# Editing a minibinder against ribosome-binding factor A

The target is ribosome-binding factor A from a Flavobacteriales bacterium.

Target sequence: MSIRQQKIQSLLRRELATIFQRESNILFNGRFITVTHVRITPDLANANVFLSIMASKDVKADLKMIDENNWKVRKLLGERVGKTMRIIPILTFKIDDSLDLAAQIDELLK

Starting binder sequence: SMEEDRVLINFNFKAQRIQYEAAKKGEEALRKAAEELKAQARKKFPDPDLRNEALWFINNLEKLLMDALKKKRAQ

Predicted complex (target, then binder):
């Protein structure tokens, strides 16, 4: 992986993390969404964005909500990085469930 | 950098485990653990973007766990 590709992946992860933080209440029903990593294609046209949705009771429904807002997230990304990047990648959201807190919260309630 | 991003994600993993274990001991233990983790984050991440991500993670996780503890107390 080139140094340029690595720098772009890090930039995208950080900018997308900021977008999910700021838009949590407006677009994502208050969901606590973190971006764990981003993988881009060498031509920089496509990005897989790996998300952790904290304390999600229905991950499929939450991902569907995020997918329904894909264009809006990409638009916001373009507004943030458009002066730095000539092409804004097409985004595909995927779940990274390495942080599974929902069962732990249920245990606390017992 | 990718290394710094990985350090942040690993830090958040550990912070989650620490806060969950503290929550099992009660609200005060959780509050104290969250404050200690925020102090650690401020020292560990001089990059303000990474530092703000860590602080945001700690604060939101504390809120989720505290809400659960308060629900249990009300039962």
């Amino acid at each position: 992986m080139s140094i340029r590709q690595q720098k772009i992946q890090s930039l995208l992860r950080r900018e997308l993390a900021t977008i999910f933080q700021r838009e949590s209440n407006i677009l994502f029903n208050g969901r606590f969404i973190t971006v764990t990593h981003v993988r881009i294609t060498p031509d920089l046209a496509n990005a897989n964005v790996f998300l952790s949705i904290m304390a999600s009771k229905d991950v499929k429904a939450d991902l569907k909500m995020i997918d329904e807002n894909n264009w809006k997230v990409r638009k916001l990304l373009g507004e943030r990085v458009g002066k730095t990047m000539r092409i804004i990648p097409i985004l595909t959201f995927k779940i990274d469930d390495s942080l599974d807190l929902a069962a732990q919260i249920d245990e606390l309630l017992k | 950098s990718m290394e710094e991003d990985r350090v942040l994600i690993n830090f958040n993993f550990k912070a989650q485990r620490i806060q969950y274990e503290a929550a099992k001991k009660g609200e005060e233990a959780l509050r104290k653990a969250a404050e200690e983790l925020k102090a650690q984050a401020r020292k560990k991440f001089p990059d303000p973007d990474l530092r703000n991500e860590a602080l945001w993670f700690i604060n939101n996780l504390e809120k989720l766990l505290m809400d659960a503890l308060k629900k249990k107390r009300a039962q």

All structures and binding effects described here are computed, not measured.

## The binder's helix ends and the target's arginines

Step 1 combines D5->V, E53->A and N60->F. Binder D5 hydrogen-bonds to target S10 and forms salt bridges with R13 and R14. Binder E53 pairs with target R13, and binder N60 rests against target F32. The variant is predicted to grip far less firmly than the incumbent, here the starting design. No reliable placement emerges. Removing acids opposite the arginines is a plausible cause, but the edits cannot be separated.

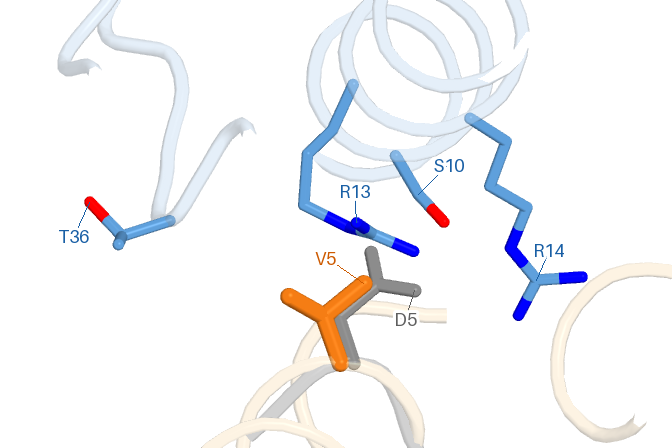
D5->V near target S10, R13, R14 and T36, with the variant overlaid on the earlier pose (old side chain gray, new orange, target residues blue). Throughout, dashed lines are the polar contacts of just the one model drawn; the text goes by what most predictions agree on, which may be fewer bonds.

Step 2, S1->R, replaces an N-terminal serine that grazes target S10 and R14. The edit is likely detrimental to binding. The new residue's backbone hydrogen-bonds to target R14, but the two positive charges lie close and probably repel.

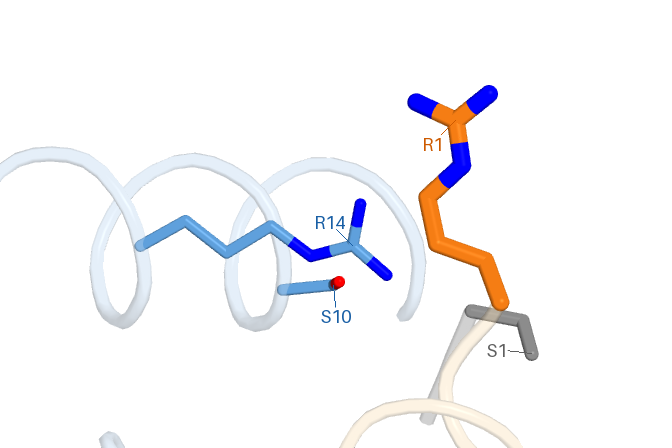
S1->R beside target S10 and R14.

Step 3, K72->E, alters a helix 3 lysine that hydrogen-bonds to the backbone of target K110. Predicted affinity falls sharply. The binder has no dependable pose, perhaps because glutamate cannot donate that bond and brings negative charge toward the target's C-terminus.

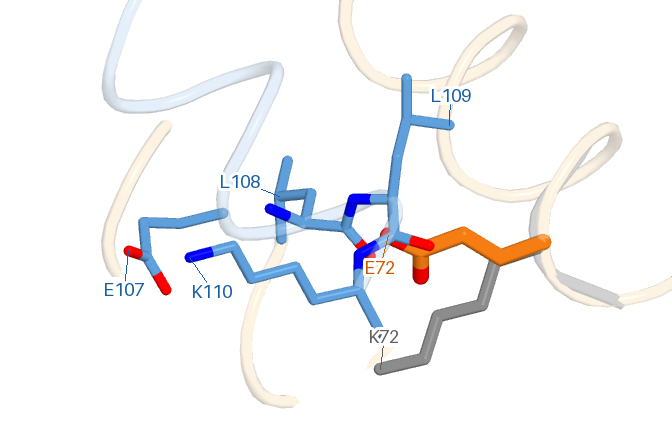
K72->E near target E107 to K110, with the variant superposed on the earlier pose.

Step 4 joins M2->L, K71->V and Q75->I. Binder M2 lies against target Q6, while the other two residues brush target L109. The modelled grip is much weaker. Binder L2 keeps its partner, but V71 and I75 find none, and binder K72 loses its hydrogen bond. The branched replacements may suit the binder's tail poorly, although no edit is isolated.

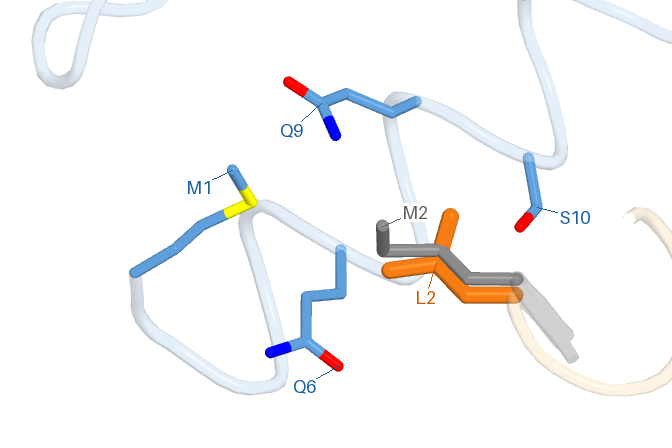
M2->L with target M1, Q6, Q9 and S10.

## Helix 1 and the flanks of the interface

Step 5, N12->L, changes a helix 1 asparagine with no consistent target partner. The edit is expected to benefit binding and is carried forward in a new incumbent. Binder L12 settles against target L99. This hydrophobic pairing apparently outweighs the loss of contact between binder F57 and target M54.

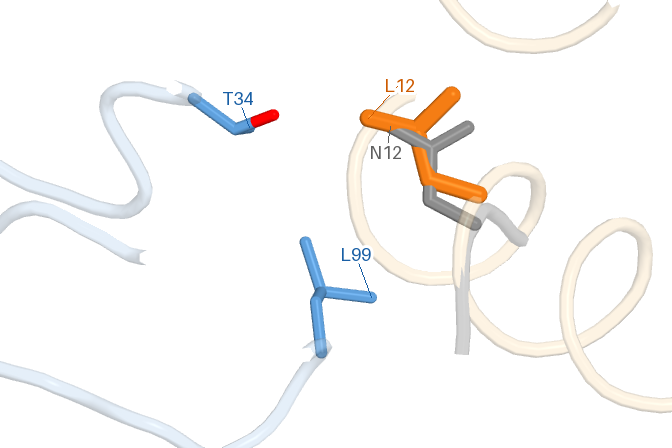
N12->L beside target T34 and L99.

Step 6 makes K24->W, D47->N and L50->I. Binder K24 skims target L108, loop residue D47 forms a salt bridge with target R14, and binder L50 leans on that arginine. Computed affinity drops steeply. Binder W24 reaches target E107 and L108, and I50 still meets target R14. However, neither N47 nor D5 of the binder bridges to R14, and the contact with target L99 gained in step 5 disappears. These losses may outweigh the added aromatic surface.

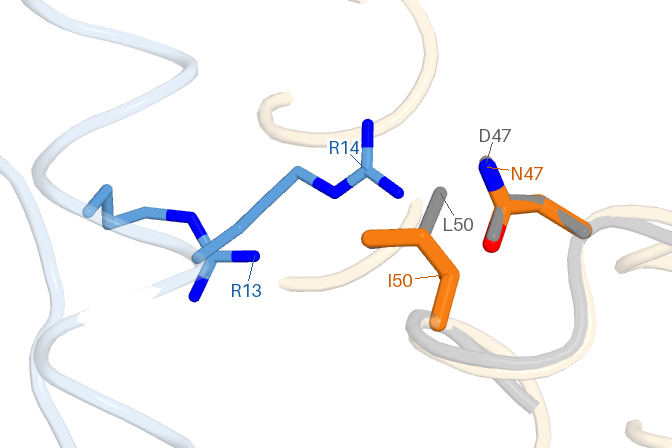
L50->I and D47->N with target R13 and R14.

Step 7, Q16->E, concerns a glutamine that hydrogen-bonds to the backbone of target L99 and touches L101. The variant is predicted to hold the target less firmly. Binder E16 contacts both leucines but makes no hydrogen bond, and binder L12 loses target L99. A charge is probably costly between these nonpolar side chains.

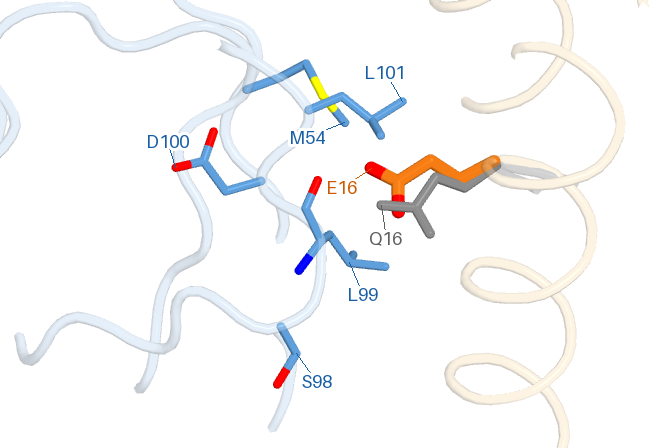
E16 replacing binder Q16 among target M54 and S98 to L101.

Step 8, E4->L, removes an acid that forms a salt bridge with target R14. The edit is likely very harmful to binding. The binder adopts a different pose, in which L4 has no lasting partner. The lost charge may contribute, but the contacts alone do not explain the rearrangement.

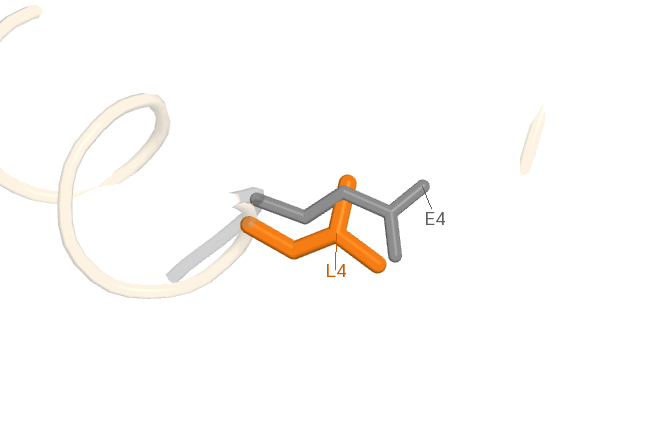
E4->L with the old binder overlaid on the new pose and no target residue near enough to draw.

## Side chains facing target F32 and the C-terminal helix

Step 9, F57->I, replaces a helix 3 ring that lies against target F32. Predicted affinity decreases. Binder I57 only grazes target T34 and M54, and binder L12 and Q16 lose their contacts with target L99. The smaller, branched side chain probably underfills this hydrophobic area.

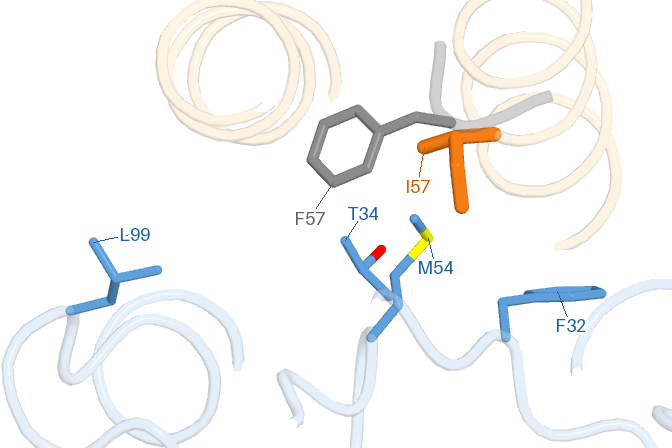
F57->I with target F32, T34, M54 and L99.

Step 10, Y20->V, shortens a helix 1 residue resting on target Q104. The modelled grip loosens. Binder V20 touches target L101 and Q104, but binder L12 and Q16 again let go of target L99. Losing the ring may shift the helix.

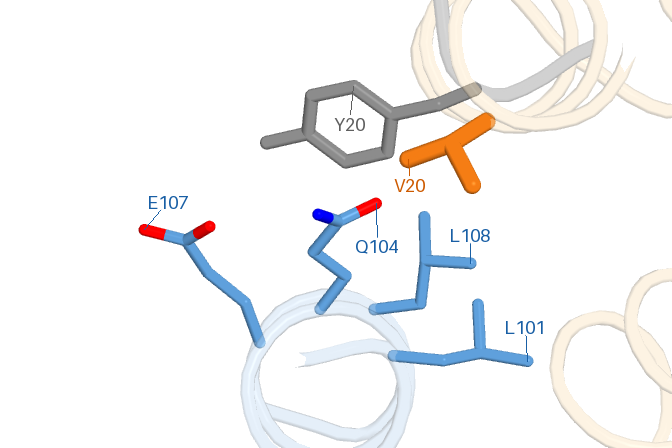
Y20->V facing target L101, Q104, E107 and L108.

Step 11, Q16->I, returns to the glutamine that meets target L101 and the L99 backbone. The edit is likely neutral for binding and is not retained. Binder I16 nestles against both leucines, and binder F57 regains target M54. Nonpolar contact apparently compensates for the hydrogen bond, which fits the idea that charge is the difficulty in step 7.

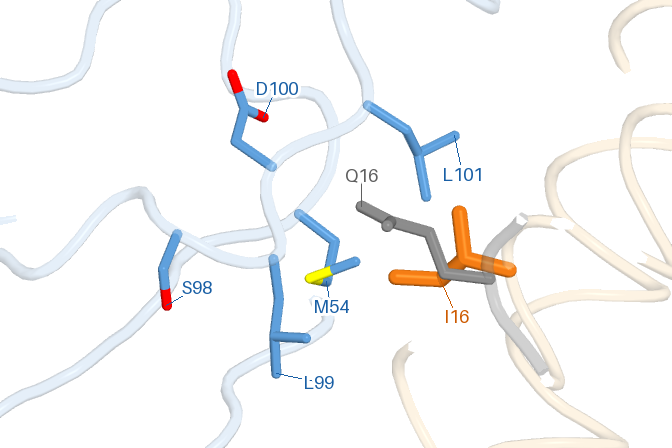
Q16->I among target M54 and S98 to L101.

Step 12, K72->Q, edits a lysine that in this incumbent only skirts target L108, L109 and K110. Computed affinity declines. Binder Q72 hydrogen-bonds to the backbone of target L108, yet binder L12 and Q16 lose their hold on target L99. Together with step 3, this suggests a preference for positive charge near the target's C-terminus.

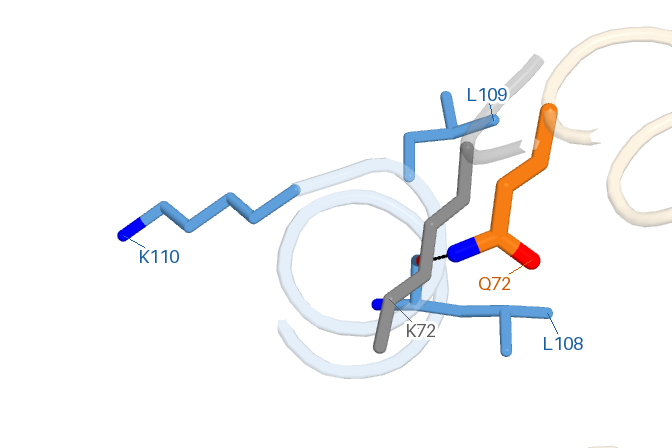
K72->Q beside target L108, L109 and K110.

## Around target R14, M54 and L99

Step 13, V7->A, trims a helix 1 residue without a regular target contact. The variant is predicted to grip about as firmly as the incumbent, which stays. Binder A7 is likewise unengaged. Binder I9 and Y20 gain contacts, while E4 and D5 lose their salt bridges to target R14, so those bridges appear dispensable.

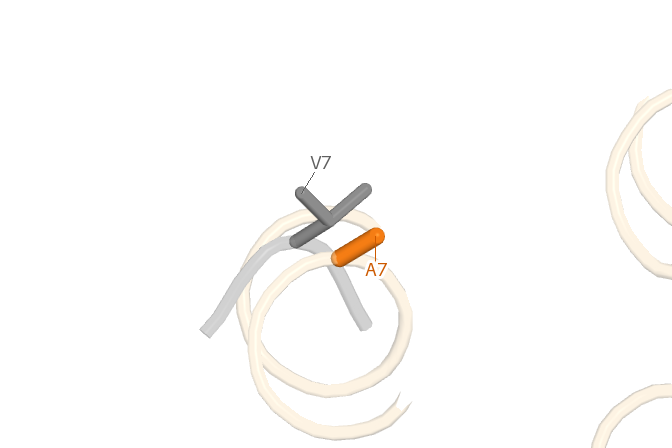
V7->A, with no target residue close enough to show.

Step 14, L50->F, enlarges the helix 3 residue lying against target R14. The edit is likely beneficial and joins the incumbent. Binder F50 keeps that contact, binder I9 reaches target R13, and binder F57 recovers target M54, although the bridges from binder E4 and D5 to target R14 lapse. An aromatic face may suit arginine's flat, charged end better than leucine does.

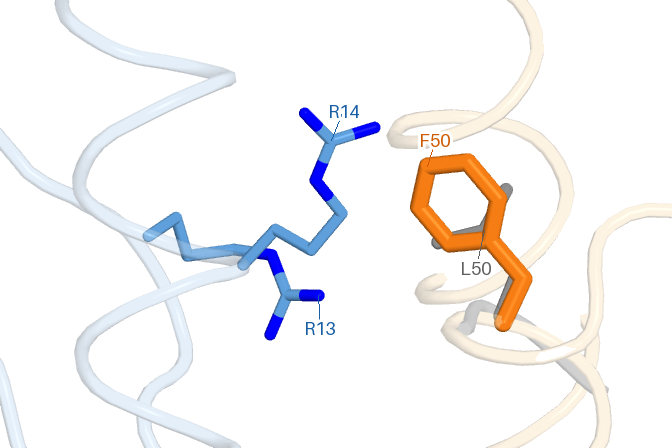
L50->F beside target R13 and R14.

Step 15 combines L8->V, L64->T and L69->R. Binder L8 brushes target R13, binder L64 contacts target F32, M54 and A55, and binder L69 meets target L108. Predicted affinity falls greatly. Binder V8 remains marginal, T64 merely grazes target A55, and R69 has no stable partner. Polar replacements along helix 3 probably disrupt its hydrophobic face, though the individual effects are unresolved.

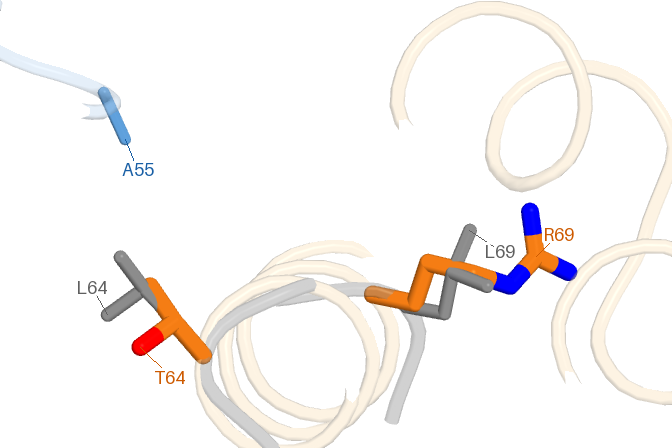
L64->T and L69->R near target A55, with the old binder superposed on the new pose.

Step 16, L12->M, changes the leucine set against target L99. The modelled grip is far weaker. Binder M12 retains that contact and adds target T34, while binder M2, I9 and L61 lose contacts. The longer, more flexible chain may fit less well, but the size of the decline is unexplained.

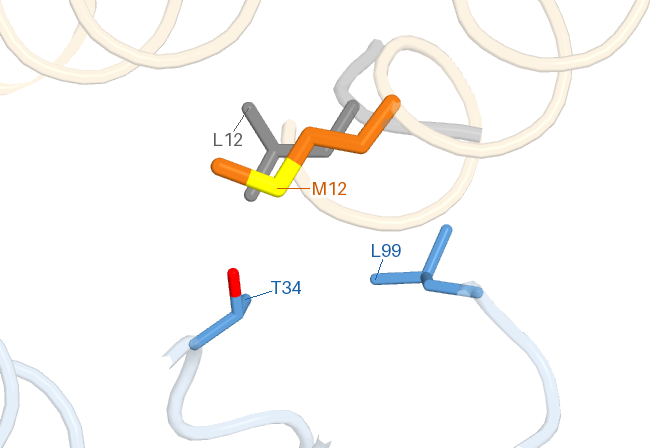
L12->M with target T34 and L99.

Step 17, L12->A, shrinks the same partner of target L99. The edit is expected to be strongly detrimental to binding. Binder A12 scarcely reaches that leucine, and binder F57 loses it too. Considered alongside asparagine and methionine, this suggests that the position needs leucine's shape as well as its hydrophobicity.

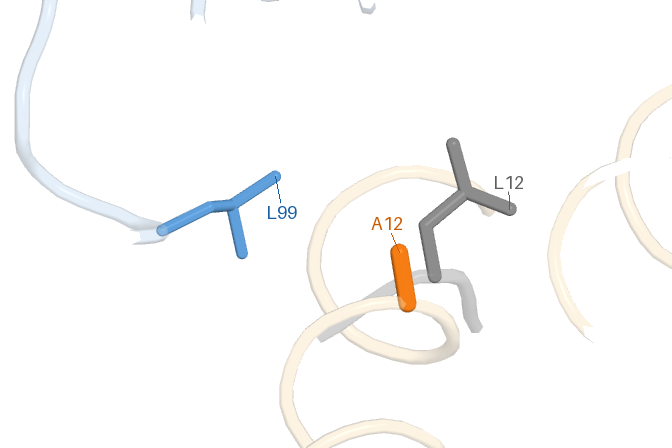
L12->A opposite target L99.

Step 18 introduces F13->H, N60->G and L61->A. Binder F13 contacts target S98 and L99, binder N60 meets target F32, and binder L61 touches target F32 and L101. Predicted affinity increases, and all three edits are kept. Binder H13 preserves the ring's contacts, G60 skims target F32 and M54, and A61 sits against target M54. Binder S1 and D5 gain hydrogen bonds to target S10. Smaller side chains may let helix 3 seat more closely, but no single edit can be credited.

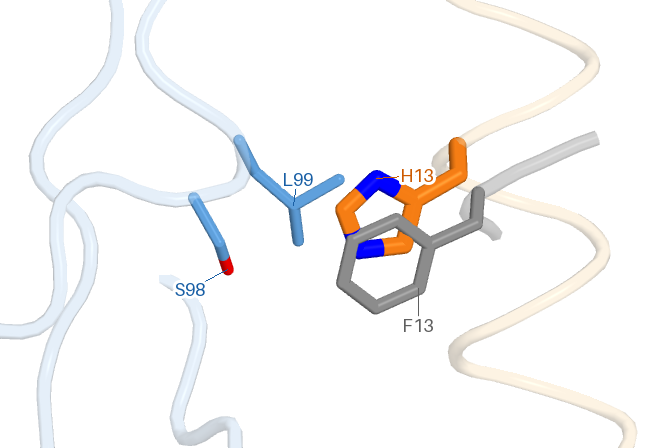
F13->H beside target S98 and L99.

## The whole complex

The best design carries N12->L, F13->H, L50->F, N60->G and L61->A. It is predicted to bind far better than the starting design, with a confidently modelled interface.

Final binder sequence: SMEEDRVLINFLHKAQRIQYEAAKKGEEALRKAAEELKAQARKKFPDPDFRNEALWFINGAEKLLMDALKKKRAQ

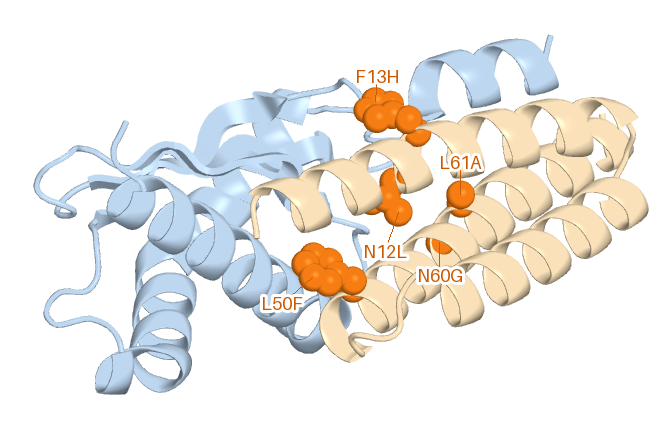
The final complex, with the target pale blue, the binder pale orange and the side chains that differ from the start shown as orange spheres.

## What the target wants

The predictions favor a binder that covers the target's hydrophobic surface while complementing its arginines. Around target L99 and L101, they favor leucine at binder position 12, a ring at 13 and an uncharged residue, glutamine or isoleucine, at 16. Aromatic residues are preferred at binder position 20, facing target Q104 and L108, and at 57, facing target M54 and L99. Binder W56, never edited, covers target F32. Leucines at binder positions 64 and 69 and small residues at 60 and 61 are supported only by combined edits.

At target R13 and R14, the predictions favor phenylalanine at binder position 50 with acids nearby. Binder D5 and E53 pair with target R13, and binder D47 and D49 with target R14. Binder E4 and K72 are also worth retaining, although E4 makes no salt bridge in the final model.

The predictions disfavor positive charge at binder position 1, negative charge at 16 or 72, and a shorter or longer replacement for leucine at 12. A new contact alone is not enough, since several variants that gain one while losing binder L12's contact with target L99 are predicted to bind more weakly.